A binder for this site has to cover greasy side chains on a helix and a neighbouring strand while accommodating the lysines and glutamates around them. Burying hydrocarbon generally pays, but burying a charge or a polar group without a partner has a cost. The target is a polymerase nucleotidyl transferase domain-containing protein from Bacteroidota, and the binder is a nanobody. None of these nanobodies has been made or assayed, so every structure and binding effect described is a prediction.

Target sequence: MIGKELANNIIEVLLPYMPSKIGIFGSYARNENKEGSDLDILISLKKPISLLKLVQLQQTLTDDLGIPVDLVTENSLKNPRLKQFIYHDLVTIYNEEE

Starting nanobody: QVQLQESGGGLVQAGDSLRLSCTTSGSTFRFLFEGWFRQAPGEEREFGASIFSDGSTKYADSVKGRFTISRDNAKNTVYLQMNSLKAEDTAVYYCAAVPEYEDGRRPKSAYWGQGTQVTVSS

Computed backbone of the complex, before any changes:
């Protein structure tokens, strides 16, 4: 189960980038995470950011949370099977739906 | 039915100061994030400044040292003090507020004000 404190910390770091959606997938979303597991985060952005900026943001999240973070943008998901797999587990923590 | 109302925009000359206000009404939420974004003509909306529930602040590089965000919880108002204004600060300024995440509930989005115009002439 994703805790309120973890979710809020993720949202705080990402909000300046104006995401339309933030979600958690993988082992953390399934409550199967172990010591050393990556925290898998899917972010949907209104405007794409550079790979360098993405890596910087991933590192900021890792530093702030003390957990290895794998930050994936929705734009980077080209493989339909991978995309379907991610969305099956996805726990949405922020959604700018109208 | 949360509503955000900006005020304080206007036309000023380069080097002048302005203070923007954002008052929240109808809110029963604790806000994780309150901040200011801006949108210049023909550009995408961009981050300016934010204040978080713990009182910490964050600023875009383009405004650091010139802009200061603050909050008066008694008045449910967030202020953006803008000093040493430049022509490139000309934009519509939007305030935004994001409630804290609540586990087991539909995730919330940002609430936005209608925006206030700031025009800086040389």
């Amino acid at each position: 189960m994703i805790g309120k404190e973890l979710a809020n910390n993720i949202i705080e770091v990402l909000l300046p980038y104006m995401p339309s959606k933030i979600g958690i997938f993988g082992s953390y979303a399934r409550n199967e995470n172990k010591e050393g597991s990556d925290l898998d985060i899917l972010i949907s952005l209104k405007k794409p950011i550079s790979l360098l900026k993405l890596v910087q943001l991933q590192q900021t999240l890792t530093d702030d949370l003390g957990i290895p973070v794998d930050l994936v943008t929705e734009n980077s998901l080209k493989n339909p099977r991978l995309k379907q797999f991610i969305y099956h587990d996805l726990v949405t923590i922020y959604n700018e739906e109208e | 039915q949360v509503q955000l109302q900006e005020s304080g925009g206007g036309l000023v000359q380069a080097g002048d100061s302005l203070r923007l206000s954002c008052t929240t009404s109808g809110s029963t939420f604790r806000f994780l994030f309150e901040g200011w974004f801006r949108q210049a003509p023909g550009e995408e909306r961009e981050f300016g400044a934010s204040i978080f529930s713990d009182g910490s602040t964050k600023y875009a590089d383009s405004v650091k040292g010139r802009f200061t965000i603050s909050r008066d919880n008694a008045k449910n108002t967030v202020y953006l003090q803008m000093n040493s204004l430049k022509a490139e600060d000309t934009a519509v300024y939007y305030c935004a507020a994001v409630p804290e995440y609540e586990d087991g509930r539909r995730p919330k989005s940002a609430y936005w004000g209608q925006g206030t115009q700031v025009t800086v002439s040389s």

Residues are numbered sequentially along each chain, without an antibody numbering scheme. At the start, the nanobody's CDR1 and CDR2 face the target helix running from K4 to P16. CDR3 spans that helix and the strand from V91 to N95, while framework residues meet the target's P16, M18 and K47.

## Mutant 1: K108→G

K108→G, in CDR3, is predicted to be tolerated, ranking about level with the start. The lysine only grazes the target's Y94 and N95, so its side chain probably contributes little. Glycine forms a hydrogen bond between its main chain and that of N95, with no clear benefit. The starting design is kept.

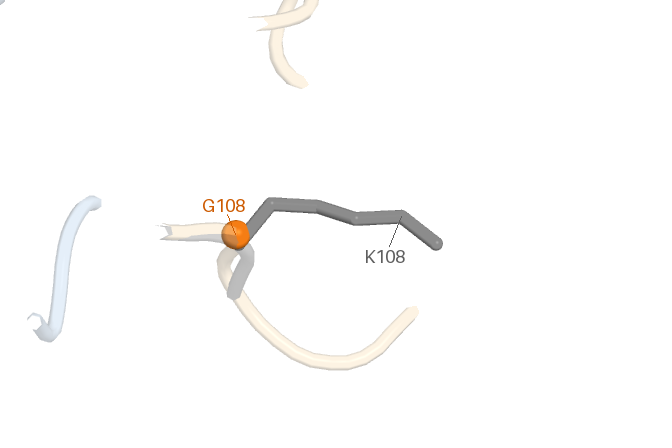
K108→G, with the old side chain in gray and the new residue in orange; target residues, blue in the close-ups, are too distant to appear here. Here and below, any dashes link polar atoms that lie close in one sampled model; the text goes by what most predictions agree on, which may be fewer bonds.

## Mutant 2: Y101→L

With Y101→L in CDR3, the design ranks worse. The tyrosine lies against the target's A7 and I93, bridging helix and strand, and its backbone hydrogen-bonds to N8. Leucine loses these contacts and makes a backbone hydrogen bond to the target's K4 instead. It is hydrophobic too, but seems to lack the reach and flat face needed here. Tyrosine stays.

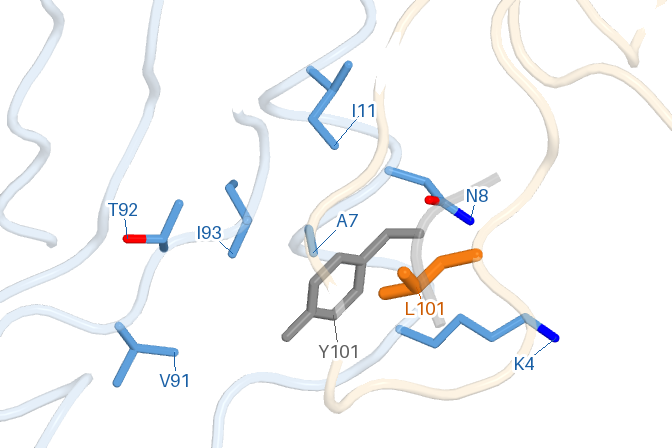
Y101→L among target residues K4, A7, N8, I11 and I93.

## Mutant 3: V98→I

The calculation strongly disfavors V98→I, and no reliable binding arrangement emerges. This CDR3 valine nestles against the target's L15 and Y94. Isoleucine adds only one carbon, which suggests a snug fit with no room to spare, though there is no dependable structure to confirm it. Valine is retained.

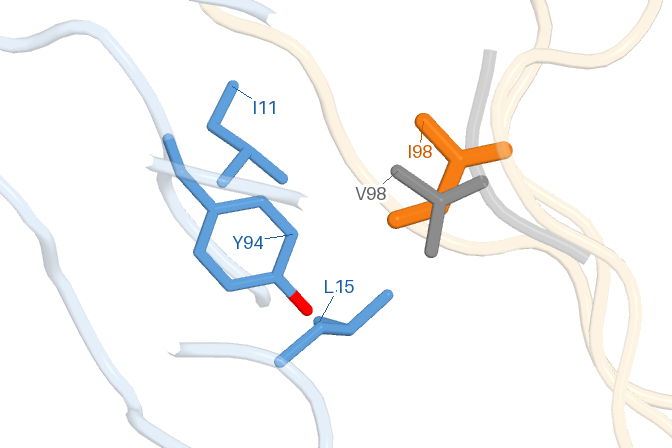
V98→I beside target residues I11, L15 and Y94.

## Mutant 4: F52→Y/D103→P/K108→H

F52→Y/D103→P/K108→H is predicted to stabilize the complex and becomes the best design so far. In CDR2, tyrosine keeps the phenylalanine's contact with the target's E12 and adds a hydrogen bond to that residue's backbone. In CDR3, the aspartate's contact with the target's M1 gives way to proline resting against K4. Histidine, like the lysine before it, only brushes the target's Y94 and N95.

Unchanged nanobody residues gain as well: F33 reaches P16, Y101 reaches I11, and E102 forms a salt bridge with K4. Proline may brace the loop in a useful shape, but the credit cannot be divided among the three substitutions, and all are carried forward.

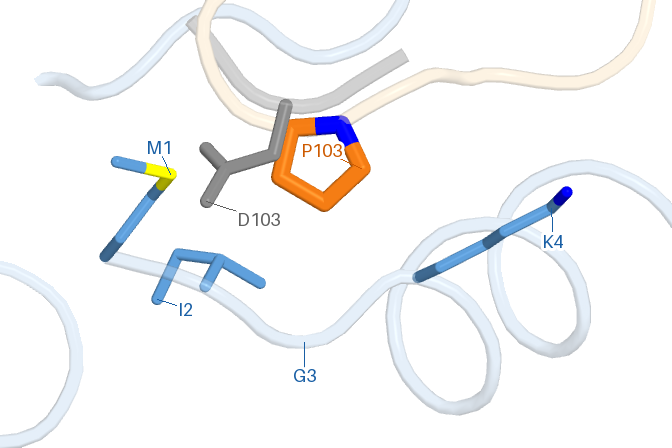
D103→P beside target residues M1, I2, G3 and K4.

## Mutant 5: F33→P/G104→P/S109→W

F33→P/G104→P/S109→W ranks far worse and cannot be placed on the target with confidence. It removes the CDR1 ring covering the target's L15 and P16, and puts a large indole where a CDR3 serine meets E96. G104 has no steady target contact, but proline there restricts a flexible backbone. Any of these could be responsible, and none is kept.

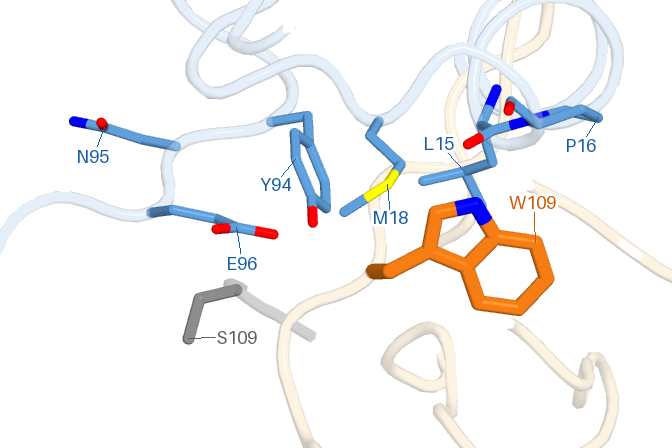
S109→W near target residues Y94, N95 and E96, with the mutant laid onto the earlier design's pose.

## Mutant 6: F33→D

On its own, F33→D is predicted to be severely damaging, and the modelled binding mode becomes uncertain. The target's L15 and P16 offer a hydrocarbon surface suited to a phenyl ring. Aspartate would leave it poorly covered and bring a negative charge near the target's E12, a likely double cost. Phenylalanine remains.

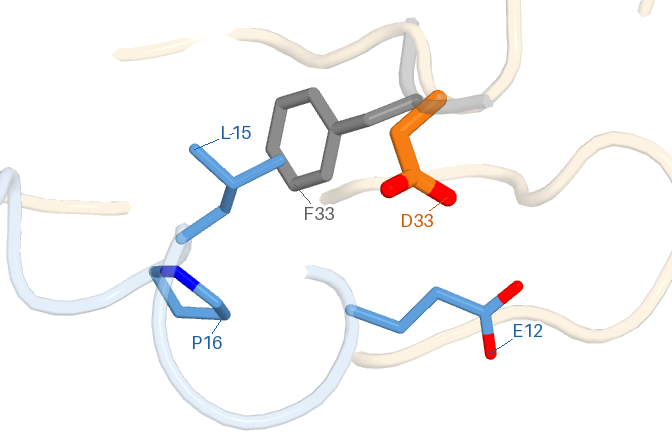
F33→D near target residues E12, L15 and P16, with the mutant laid onto the earlier design's pose.

## Mutant 7: A110→V

A110→V, in CDR3, leaves the ranking essentially unchanged. Alanine's backbone hydrogen bond to the target's Y94 is replaced by valine's contacts with Y94 and E96. Elsewhere the nanobody's E100 loses its salt bridge to K4, Y101 leaves I11, and P107 leaves I93. Local gains and distant losses appear to cancel, and the best design so far keeps alanine.

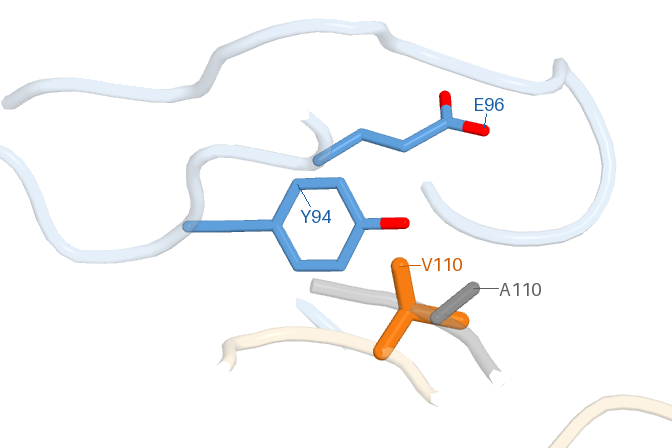
A110→V against target residues Y94 and E96.

## Mutant 8: F33→W/Y52→F/R106→A

The combination F33→W/Y52→F/R106→A is predicted to destabilize the complex greatly. Tryptophan still touches the target's L15 but misses P16, and phenylalanine at 52 gives up the hydrogen bond to the target's E12 backbone. Alanine removes a marginal CDR3 contact with the target's E98, while the nanobody's Y101 slips off I11. Several gains of mutant 4 are thus undone, though no single substitution can be blamed. The set is dropped.

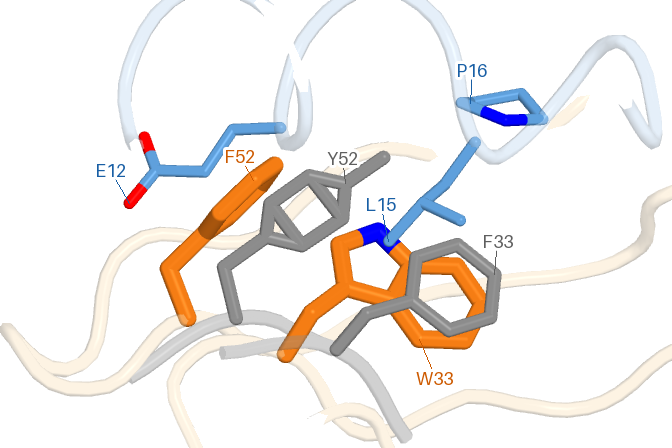
F33→W/Y52→F facing target residues E12, L15 and P16.

## Mutant 9: A110→R

A110→R is disfavored by the calculation. Arginine hydrogen-bonds to the target's Y94 and to the backbone of L15, in place of alanine's main-chain bond to Y94, so hydrogen bonding alone does not explain the result. Since valine is tolerated, the cost may lie in fitting a long, charged side chain beside a largely hydrophobic patch. Alanine stays.

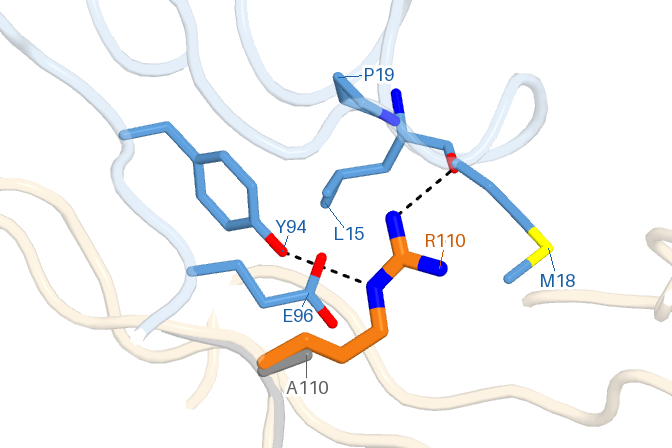
A110→R among target residues L15, M18, Y94 and E96.

## Mutant 10: Y52→R/Y101→F/S109→D

Y52→R/Y101→F/S109→D ranks much worse. Arginine trades the hydrogen bond to the target's E12 backbone for a salt bridge with its side chain. Phenylalanine preserves the contacts with the target's A7, N8 and I93 but loses I11. Aspartate still touches the target's E96, now pairing like charges. The nanobody's W112 gains a hydrogen bond to E96, while A110 loses its bond to Y94. The new salt bridge is evidently not enough to offset the combined costs, and the mutant is set aside.

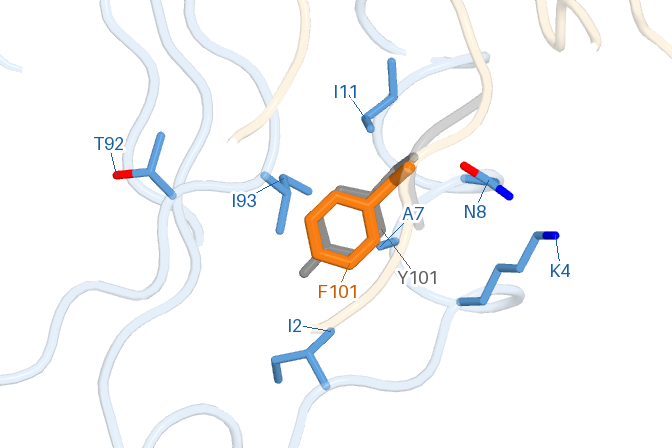
Y101→F among target residues A7, N8, I11 and I93.

## Mutant 11: P103→M

Substituting P103→M is predicted to be damaging. Methionine touches the target's M1 and G3 instead of K4, and the nanobody's E102 loses its salt bridge to K4. That bridge is also absent with the original aspartate at 103, which supports the idea that proline positions its neighbour. Proline is kept.

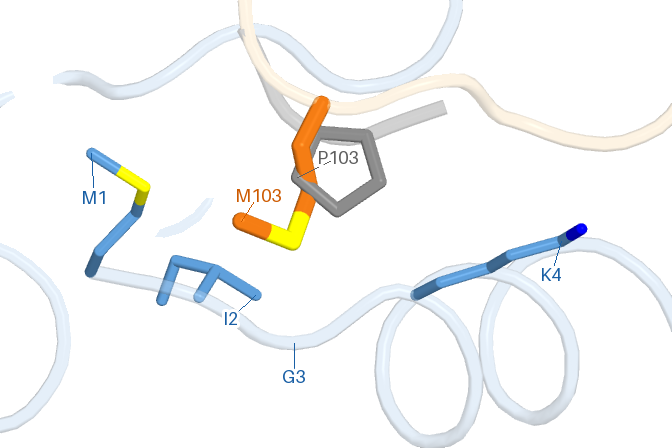
P103→M near target residues M1, I2, G3 and K4.

## Mutant 12: E102→G

The E102→G mutant ranks worse. The glutamate pairs with the target's K4, whereas glycine makes no lasting contact. This more direct test suggests that the salt bridge is useful, although glycine may also loosen CDR3. Glutamate remains.

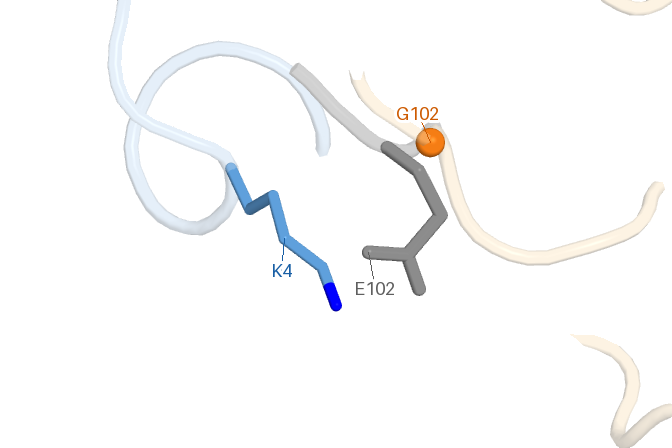
E102→G opposite target residue K4.

## Mutant 13: F33→I/Y101→S/R106→K

F33→I/Y101→S/R106→K is heavily disfavored, with no trustworthy model of the complex. Two rings disappear, one from the target's L15 and P16 and one from its A7, I11 and I93. Given mutants 2 and 6, these losses are likelier causes than the conservative change at 106, which scarcely reaches the target's E98. Nothing is carried forward.

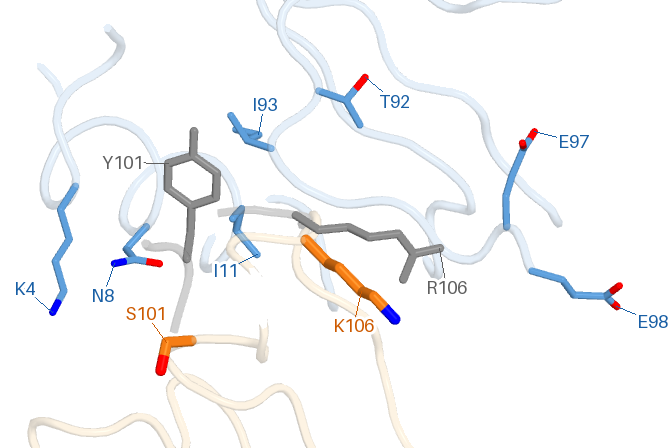
Y101→S/R106→K with target residues including N8, I11, I93 and E98, the mutant laid onto the earlier design's pose.

## Mutant 14: S109→P

S109→P is predicted to be advantageous and becomes the best design so far. Serine touches the target's E96, while proline lies farther along that loop, against E97 and E98. The nanobody's A110 exchanges its backbone hydrogen bond to Y94 for one with the main chain of E96. Proline may fix CDR3 in a shape that suits this shifted pairing, without adding charge beside the acidic loop.

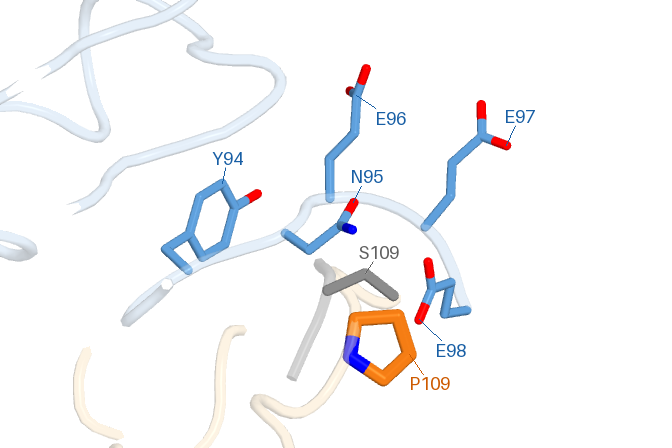
S109→P alongside target residues Y94 through E98.

## Mutant 15: L32→R/E100→H/A110→Y

For L32→R/E100→H/A110→Y, the ranking is far worse and the nanobody's placement is unresolved. Arginine puts a charge where the CDR1 leucine meets the target's N8, I11 and E12. Histidine removes a carboxylate that pairs with the target's K4, and tyrosine adds bulk where alanine's backbone bonds to E96. Each is a plausible cost, but they cannot be separated. The best design so far is unchanged.

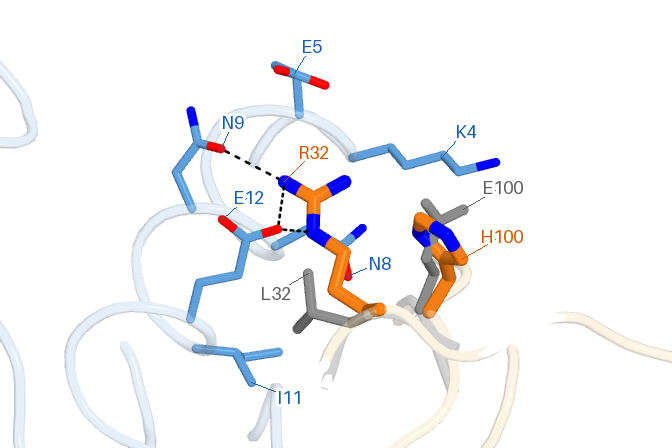
L32→R/E100→H near target residues K4, N8, I11 and E12.

## Mutant 16: L32→Y/S53→N/A110→F

L32→Y/S53→N/A110→F is predicted to destabilize the complex markedly. Tyrosine hydrogen-bonds to the target's E12 and the backbone of N8, but loses leucine's contact with I11. Asparagine in CDR2 gives up serine's faint contact with E12. Phenylalanine lies against the target's L15 and Y94, and its backbone bond returns from E96 to Y94. Uncovering I11 or shifting CDR3 may outweigh the additions, but the contacts do not settle the cause. These substitutions are discarded.

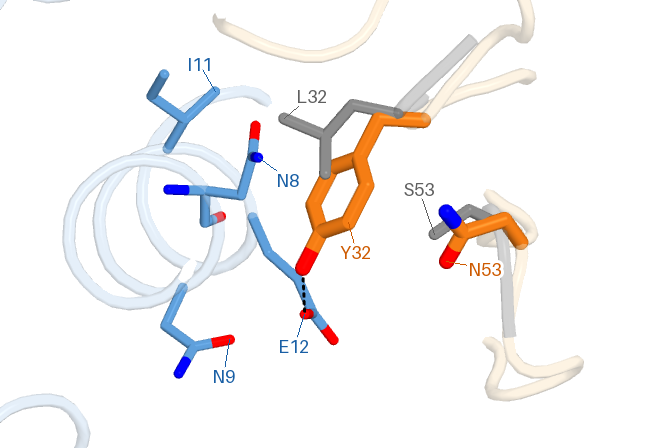
L32→Y/S53→N beside target residues N8, N9, I11 and E12.

## The resulting design

The best design overall is mutant 14, carrying F52→Y/D103→P/K108→H/S109→P. It ranks far better than the start, and its interface is predicted with confidence.

Final nanobody: QVQLQESGGGLVQAGDSLRLSCTTSGSTFRFLFEGWFRQAPGEEREFGASIYSDGSTKYADSVKGRFTISRDNAKNTVYLQMNSLKAEDTAVYYCAAVPEYEPGRRPHPAYWGQGTQVTVSS

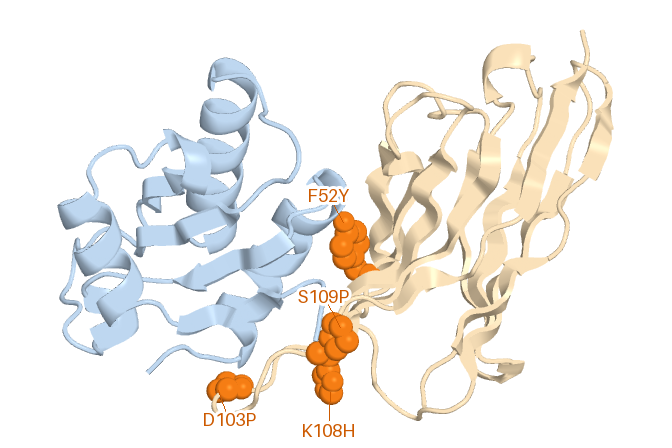
The final complex, with the target in pale blue, the nanobody in pale orange and the side chains that differ from the start as orange spheres.

## What this target wants

The predictions favor closely fitted hydrophobic side chains at the centre of the nanobody's interface: F33 over the target's L15 and P16, V98 against L15 and Y94, and Y101 bridging A7, I11 and I93. L32 also covers I11, and Y52 hydrogen-bonds to the target's E12 backbone, though neither position is tested alone. The nanobody's F37, R45 and F47 cover the target's P16 and M18 and are never varied.

At the edges, the calculation favors carboxylates facing the target's K4, with direct evidence for E102, and prolines at nanobody positions 103 and 109, probably to shape CDR3. Position 110 accepts a small nonpolar residue, and 108 appears permissive. The predictions argue against a negative charge at 33, even slight extra bulk at 98, leucine in place of the ring at 101, and arginine at 110. Added hydrogen bonds or salt bridges are no guarantee of better predicted binding, especially when hydrophobic contacts are lost along the way.